The target is an SCP2 sterol-binding domain-containing protein from a Chloroflexota bacterium.

Target sequence: MAPHRSQAHHKNKENPMPEAKEVFSEIENRIKSKPEKAAGLNATYQFDLTGESWTLKIADGAATVSPGAAQSPNTTLIASTDDWMNIATGKLNPVQAFMQQKLKVKGDMGLAMKLQGLLQ

Starting minibinder: DEEEEDEDEATRLLRALFREFKRRLKRALAAGDADGESDENEIIDLIFEVLDELFDEHRDEVVEVLKAMGINTDDEEDARNGFKALMIFALQNN

Computed backbone of the complex, before any changes:
Amino acid sequence: MAPHRSQAHHKNKENPMPEAKEVFSEIENRIKSKPEKAAGLNATYQFDLTGESWTLKIADGAATVSPGAAQSPNTTLIASTDDWMNIATGKLNPVQAFMQQKLKVKGDMGLAMKLQGLLQ
Amino acid sequence: DEEEEDEDEATRLLRALFREFKRRLKRALAAGDADGESDENEIIDLIFEVLDELFDEHRDEVVEVLKAMGINTDDEEDARNGFKALMIFALQNN
Repeated sequence: MAPHRSQAHHKNKENPMPEAKEVFSEIENRIKSKPEKAAGLNATYQFDLTGESWTLKIADGAATVSPGAAQSPNTTLIASTDDWMNIATGKLNPVQAFMQQKLKVKGDMGLAMKLQGLLQ
Repeated sequence: DEEEEDEDEATRLLRALFREFKRRLKRALAAGDADGESDENEIIDLIFEVLDELFDEHRDEVVEVLKAMGINTDDEEDARNGFKALMIFALQNN
């Protein structure tokens, strides 16, 4: 099927690492593609990165990502943007990151573990 | 008493708590699912329920051990999450 989109968007040598927006968009898409794994999970996650925050809301198999802080997150994950990218791309194990103080978790740590399992 | 003996007692506490964590988790898994198959989220809930119980039962001792290890204990939530991370790290490497 010929794509209806332009192919002018190609990688350049300057920055092979994805931006936070792209990573969160991929997370949203991954959760939406497997709604049965997200069924019964209702949680709002806030990610506090270097100079920016993101919100992931999961409700009954649906996921929505938005920039900015949440009103009342169940769990807040705090890391530098670089450390978050390493975690999100599988370069750094999240429990190891916690033990190395590269990841801080406020609120429900069980929900953080459930998110990790959802994204495997 | 020497400080080295105190560190040995902290290590003994953590080891004993890890053994008790595994024992309670095994018992809870056996009691909660006669079919022997639980989804991952149910197992995670059970793990954290047991860890919350153990923290509550040993709060002051756990906080002192975490401080000695340099783990953040500025408030109870940080100490509780530090204990949970330590036990999960031990479970993943055992």

All structures and outcomes here are computed predictions, and none has been checked by experiment.

The binder's Q92, in helix 4, rests against target V95. Would you expect swapping Q to E at position 92 to loosen the starting design's hold? No, the predicted hold tightens, and this variant becomes the running best. E92 only grazes target N93, V95 and Q116, so the contacts offer no clear reason for the gain.

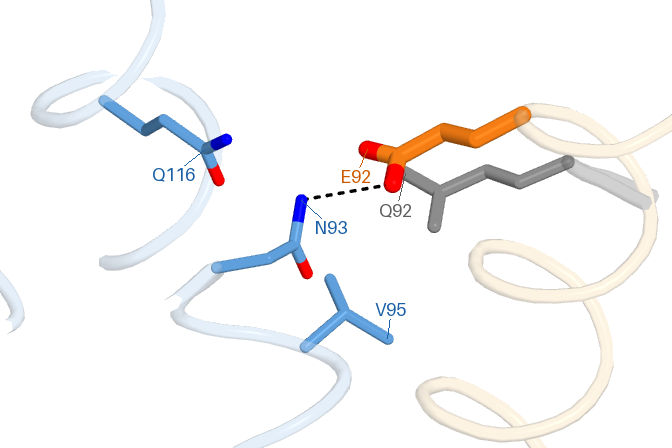
Q to E at position 92, with the old side chain gray, the new one orange, and target N93, V95 and Q116 blue. Throughout, dashed lines are the polar contacts of just the one model drawn; only those that persist from model to model count as bonds in the text.

In helix 4, F89 lies against target V95, Q96 and M99, while E92 grazes target N93, V95 and Q116. Is binding preserved with F to T at position 89 and E to F at position 92? No, predicted binding is reduced. T89 only brushes target V95 and M99, and F92 meets target M113. Moving the aromatic ring along the helix may be a poor trade, but either swap could be responsible.

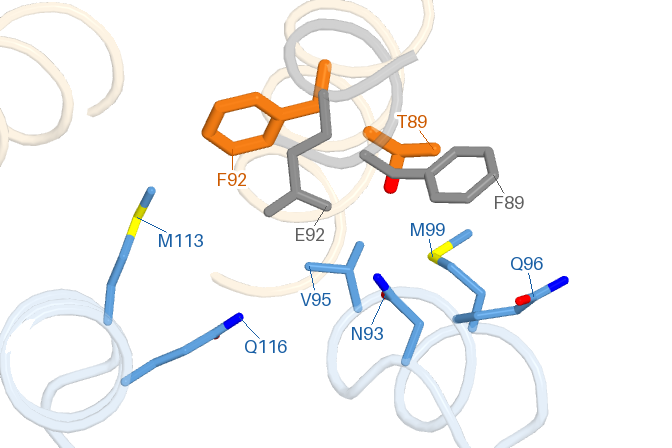
F to T at position 89 and E to F at position 92, near target V95, M99 and M113.

Is the effect on affinity of F to A at position 89, which removes the ring touching target V95, Q96 and M99, positive, negative, or null? About null in the prediction, so the running best keeps F89. A89 still reaches target M99, though the binder's G70 loses its backbone hydrogen bond to target Q101. A methyl group apparently suffices here.

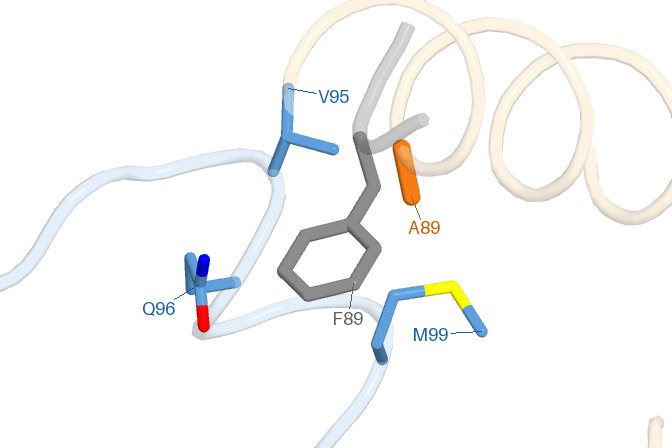
F to A at position 89, beside target V95, Q96 and M99.

K84, also in the binder's helix 4, lightly touches target M109. Does K to Q at position 84 improve, impair, or maintain binding? It is predicted to improve it, and Q84 joins the running best. The glutamine touches M109 just as lightly. Removing a positive charge may suit a site bordered by target lysines, though no new contact accounts for the gain.

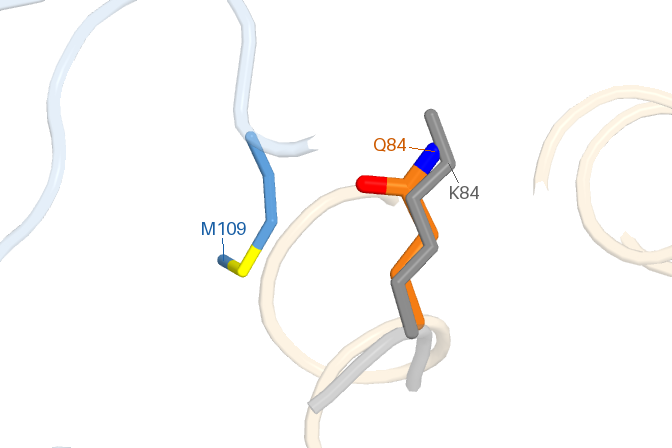
K to Q at position 84, beside target M109.

D45 in helix 2 forms a salt bridge with target K114, and A85 in helix 4 sits against target F98. Would you expect D to S at position 45 with A to V at position 85 to loosen the hold? Yes, the modelled hold loosens greatly, and the binder cannot be placed reliably. Serine cannot make the salt bridge, and branched valine may crowd F98, but this round cannot separate the two effects.

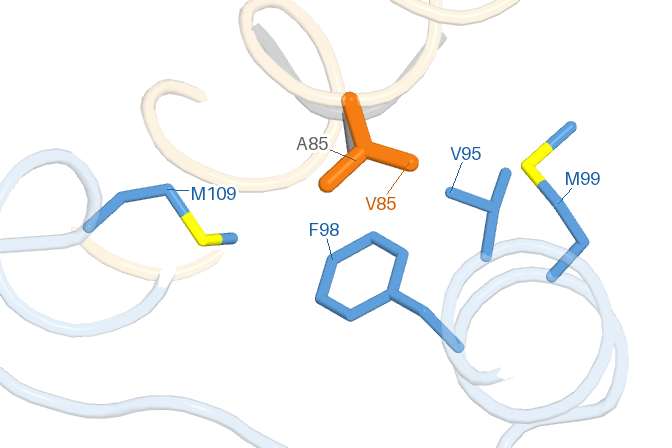
A to V at position 85, among target V95, F98, M99 and M109.

The running best still has F89 against target V95, Q96 and M99. Is binding preserved with F to G at position 89? No, computed binding is reduced. G89 makes only faint contact with target V95. Since alanine is tolerated, the likely problem is the loss of the last side-chain carbon able to reach M99, along with glycine's tendency to destabilize helices.

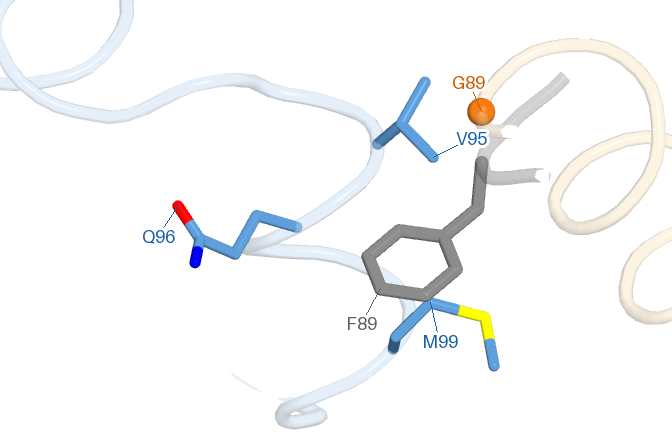
F to G at position 89, beside target V95, Q96 and M99.

F48 in helix 2 nestles against target M109, G110 and M113. Is the effect of F to Y at position 48 on affinity positive, negative, or null? Strongly negative, as predicted, and no trustworthy arrangement of the complex emerges. Tyrosine adds only a hydroxyl, which suggests that this nonpolar patch lacks either room or a hydrogen-bond partner for it.

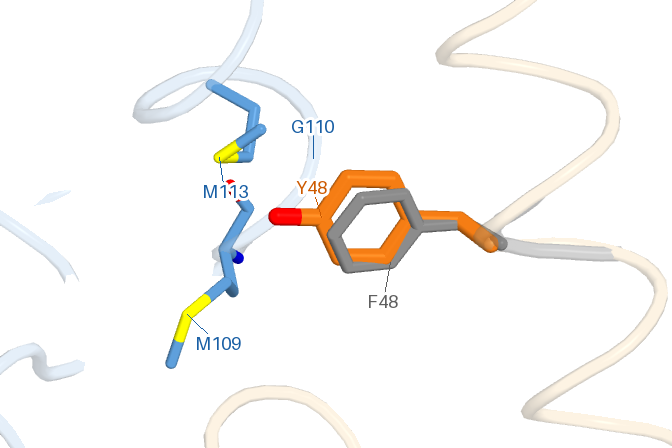
F to Y at position 48, with the variant laid onto the earlier design's pose beside target M109, G110 and M113.

In the current model of the running best, E92 hydrogen-bonds to target N93 and leans on target V95. Does E to D at position 92 improve, impair, or maintain binding? It is expected to impair it severely. D92 keeps no consistent contact with the target. The charge is unchanged, so the shorter reach probably matters, perhaps along with aspartate's poorer fit in a helix.

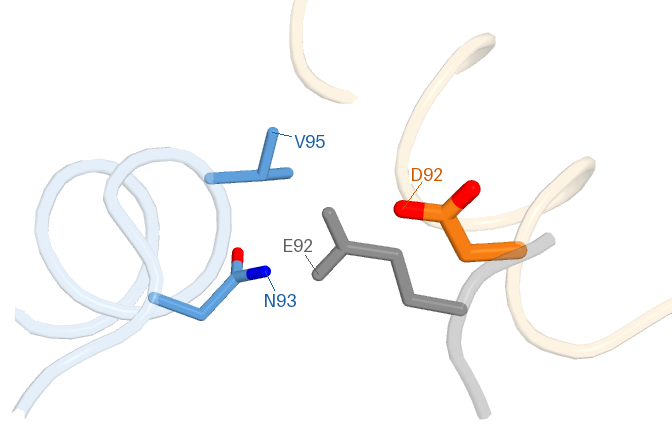
E to D at position 92, near target N93 and V95.

E40 in helix 2 skims target G117, while A85 sits against target F98. Would you expect E to T at position 40 with A to S at position 85 to loosen the hold? Yes, the predicted hold is far looser. T40 has no stable contact, while S85 still meets F98. The binder's I44 gains target G110, but its I88 and E92 lose target V95. A hydroxyl may be unwelcome beside the nonpolar F98, although T40 could share the blame.

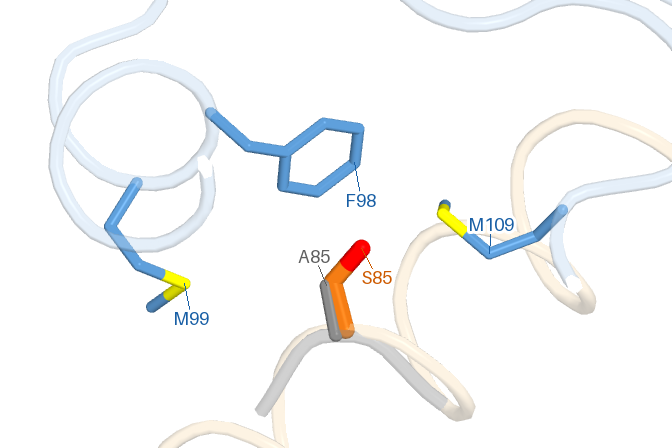
A to S at position 85, among target F98, M99 and M109.

Is binding preserved with A to Y at position 85, which replaces the methyl group facing target F98 with an aromatic side chain? No, predicted binding drops steeply, and the binder's placement becomes uncertain. This single swap implicates position 85 directly: helix 4 probably lies too close to the target here to admit a ring.

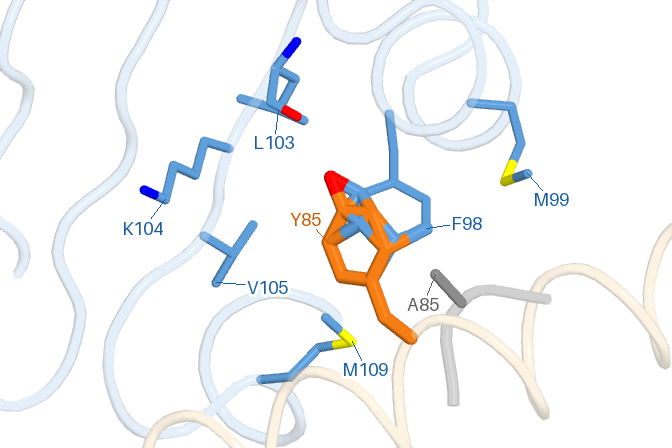
A to Y at position 85, with target residues including F98, M99, V105 and M109.

N81 in helix 4 hydrogen-bonds to the backbone of target V105 and G107 and touches target M109. Is the effect of N to Q at position 81 positive, negative, or null? Essentially null for computed affinity, so N81 stays. Q81 keeps those contacts and adds target F98, while the binder's E77 loses its hydrogen bond to target G107 and its D78 loses a salt bridge with target K106. The longer amide seems to do the same job, with gains and losses balancing.

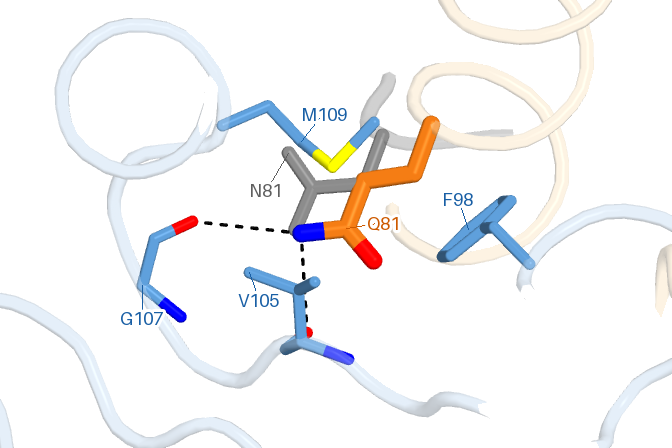
N to Q at position 81, beside target F98, V105, G107 and M109.

Does N to S at position 81, putting a hydroxyl in place of the amide that bonds to target V105 and G107, improve, impair, or maintain binding? The prediction is that it impairs it. S81 touches target F98 but makes neither backbone bond. The binder's D78 also parts from target K106, and its E92 from target V95. Serine is probably too short to reach the backbone that both amides engage.

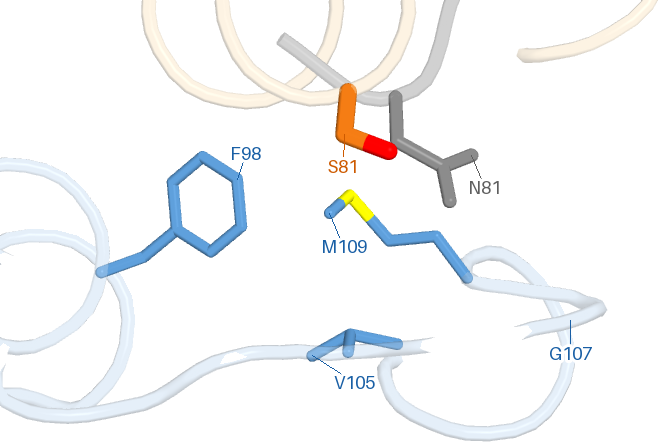
N to S at position 81, beside target F98, V105, G107 and M109.

I88 in helix 4 spans target V95 and M113, and E92 engages target N93 and V95. Would you expect I to V at position 88 with E to R at position 92 to loosen the hold? Yes, the modelled hold weakens sharply. V88 retains only M113, and R92 brushes target M113 and Q116. The binder's F89 loses target M99, while its I44 gains target G110. Poorer coverage of V95 or the reversed charge could be the cause, and neither swap is tested alone.

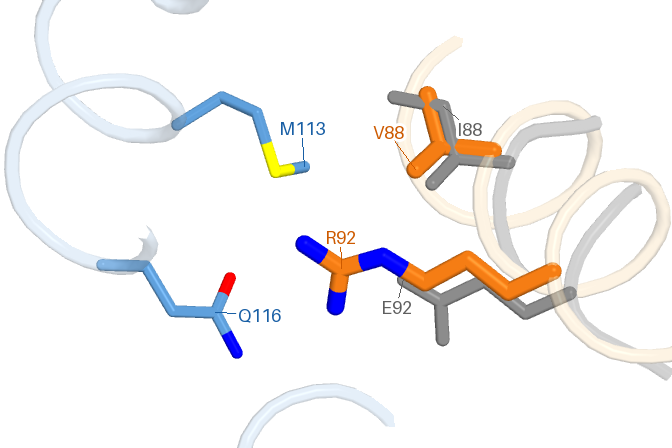
I to V at position 88 and E to R at position 92, with the old binder laid onto the new pose near target M113 and Q116.

N41 in helix 2 rests on target K114, and I71, in a binder loop, just reaches target M99. Is binding preserved with N to F at position 41 and I to L at position 71? Preserved and improved, by prediction, and both swaps enter the running best. F41 settles against target K37, A38, L41, K114 and L118. L71 meets M99 more fully, and the binder's G70 regains its bond to target Q101. The ring plausibly fills a hydrophobic patch of leucines and lysine stems, though the credit cannot be divided between the swaps.

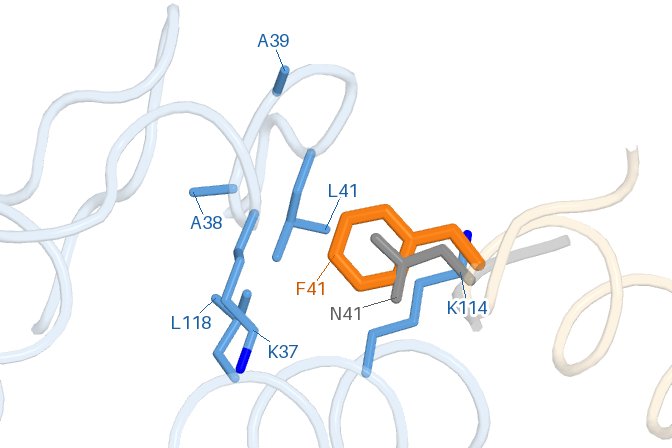
N to F at position 41, among target K37, A38, A39, L41, K114 and L118.

Neither T11 in the binder's helix 1 nor M69 in its helix 3 has a lasting contact with the target. Is the effect of T to Q at position 11 with M to E at position 69 positive, negative, or null? Roughly null for predicted affinity, and neither swap is kept. The new residues also stay clear of the target, which probably explains the indifference.

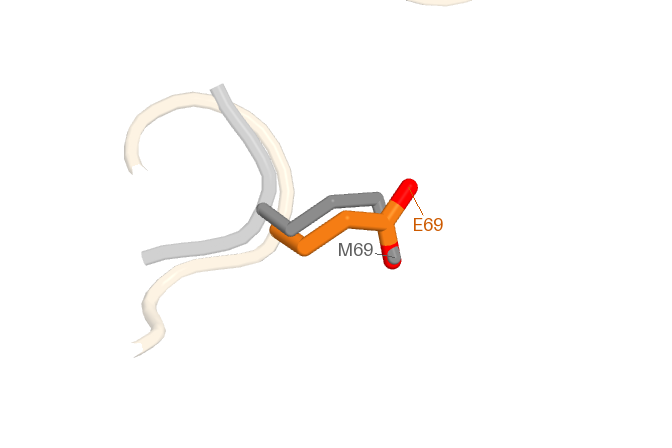
M to E at position 69, with no target residue close enough to draw.

F48 covers target M109, G110 and M113, and E92 lies against target V95. Does F to L at position 48 with E to L at position 92 improve, impair, or maintain binding? It greatly impairs computed binding. L48 keeps M109 and G110 but loses M113, while L92 still touches V95. Leucine may underfill the space of the phenyl ring, and losing the polar group at position 92 may add to the cost.

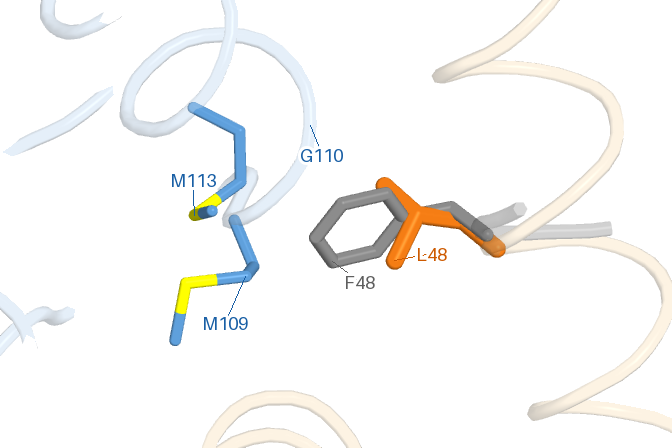
F to L at position 48, beside target M109, G110 and M113.

E7 sits in a binder loop and makes no regular contact with the target. Would you expect E to I at position 7 to loosen the hold? No, the predicted hold is about unchanged, and the running best stands. I7 likewise finds no partner, as seems natural outside the interface. The binder's E92 slips off target V95 without evident cost.

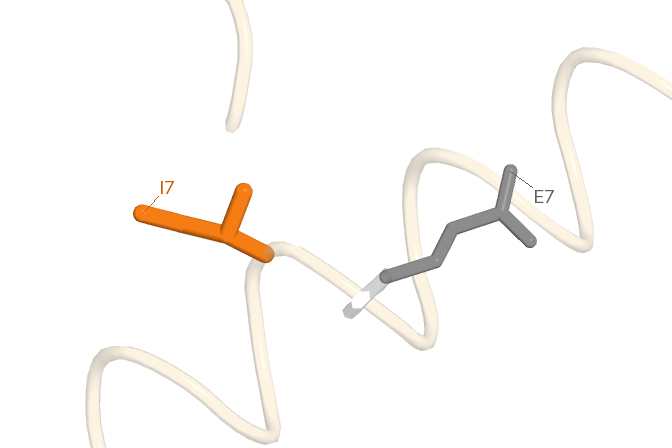
E to I at position 7, with the old binder laid onto the new pose and no target residue close enough to draw.

N81 now bonds to the backbone of target V105 and touches target M109, while F89 covers target V95, Q96 and M99. Is binding preserved with N to D at position 81 and F to M at position 89? No, modelled binding is much reduced. D81 touches target F98 and M109 without the backbone bond, and M89 keeps V95 and M99. The binder's G70, D78 and E92 lose their links to target Q101, K106 and V95, respectively. Because position 89 tolerates alanine, suspicion falls on aspartate, which cannot donate a hydrogen bond as an amide does, though the pairing leaves this unproven.

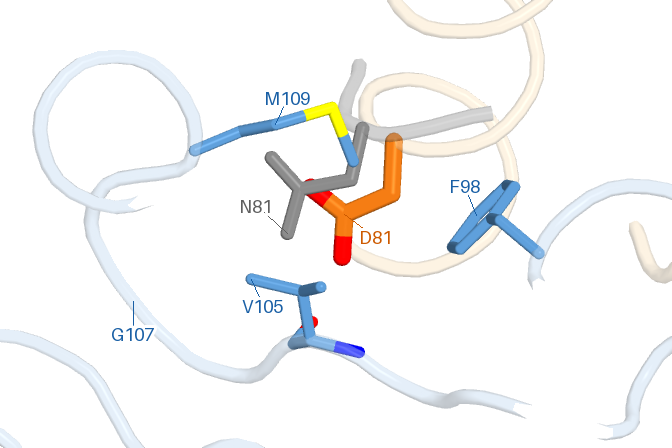
N to D at position 81, beside target F98, V105, G107 and M109.

D52 in the binder's helix 2 has no persistent partner on the target. Is the effect of D to S at position 52 positive, negative, or null? Negative for predicted affinity, so D52 stays. S52 has no partner either, and the binder's E92 loses target V95. That same loss seems harmless with the swap at position 7, so the contacts leave this result unexplained.

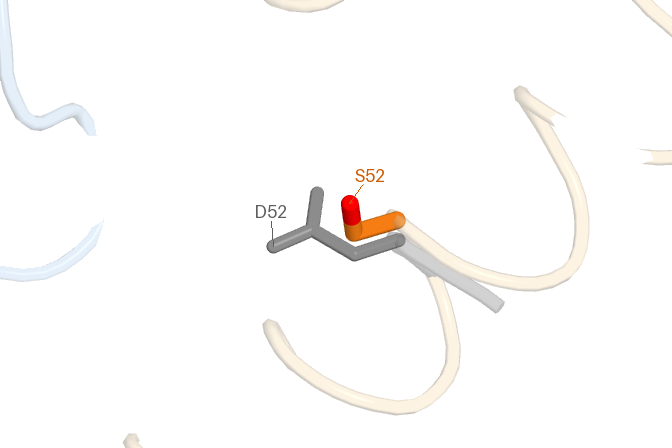
D to S at position 52, with no target residue close enough to draw.

The best design overall carries N to F at position 41, I to L at position 71, K to Q at position 84 and Q to E at position 92. It is predicted to bind far better than the start, with a confidently modelled interface.

Final sequence: DEEEEDEDEATRLLRALFREFKRRLKRALAAGDADGESDEFEIIDLIFEVLDELFDEHRDEVVEVLKAMGLNTDDEEDARNGFQALMIFALENN

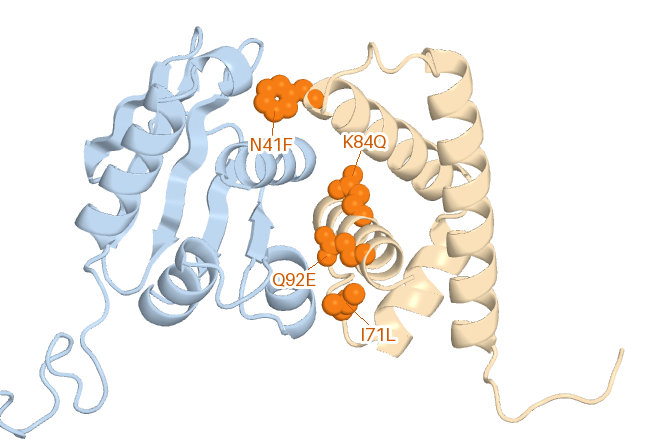
The final complex, with the target pale blue, the binder pale orange, and side chains that differ from the start as orange spheres.

The predictions favor a binder that covers this target's methionine-rich surface with nonpolar side chains from two helices and adds polar links around them. On helix 2, that means phenylalanine at position 48 against target M109, G110 and M113, with I44 alongside and D45 paired with target K114. Phenylalanine at position 41, reaching target L41 and L118, is favored together with leucine at loop position 71 on target M99.

On helix 4, the predictions favor an amide at position 81 for the target's backbone at V105, glutamine over lysine at 84, alanine at 85 against target F98, and glutamate at 92 beside target V95. The best design also keeps I88 across target V95 and M113, and D78 paired with target K106. Position 89 accepts either phenylalanine or alanine.

The single swaps to avoid are tyrosine at 48 or 85, serine at 52 or 81, glycine at 89 and aspartate at 92. Others, including leucine at 48, aspartate at 81, valine or serine at 85, and arginine or a hydrophobic residue at 92, are disfavored in paired swaps, so their individual predicted costs remain uncertain.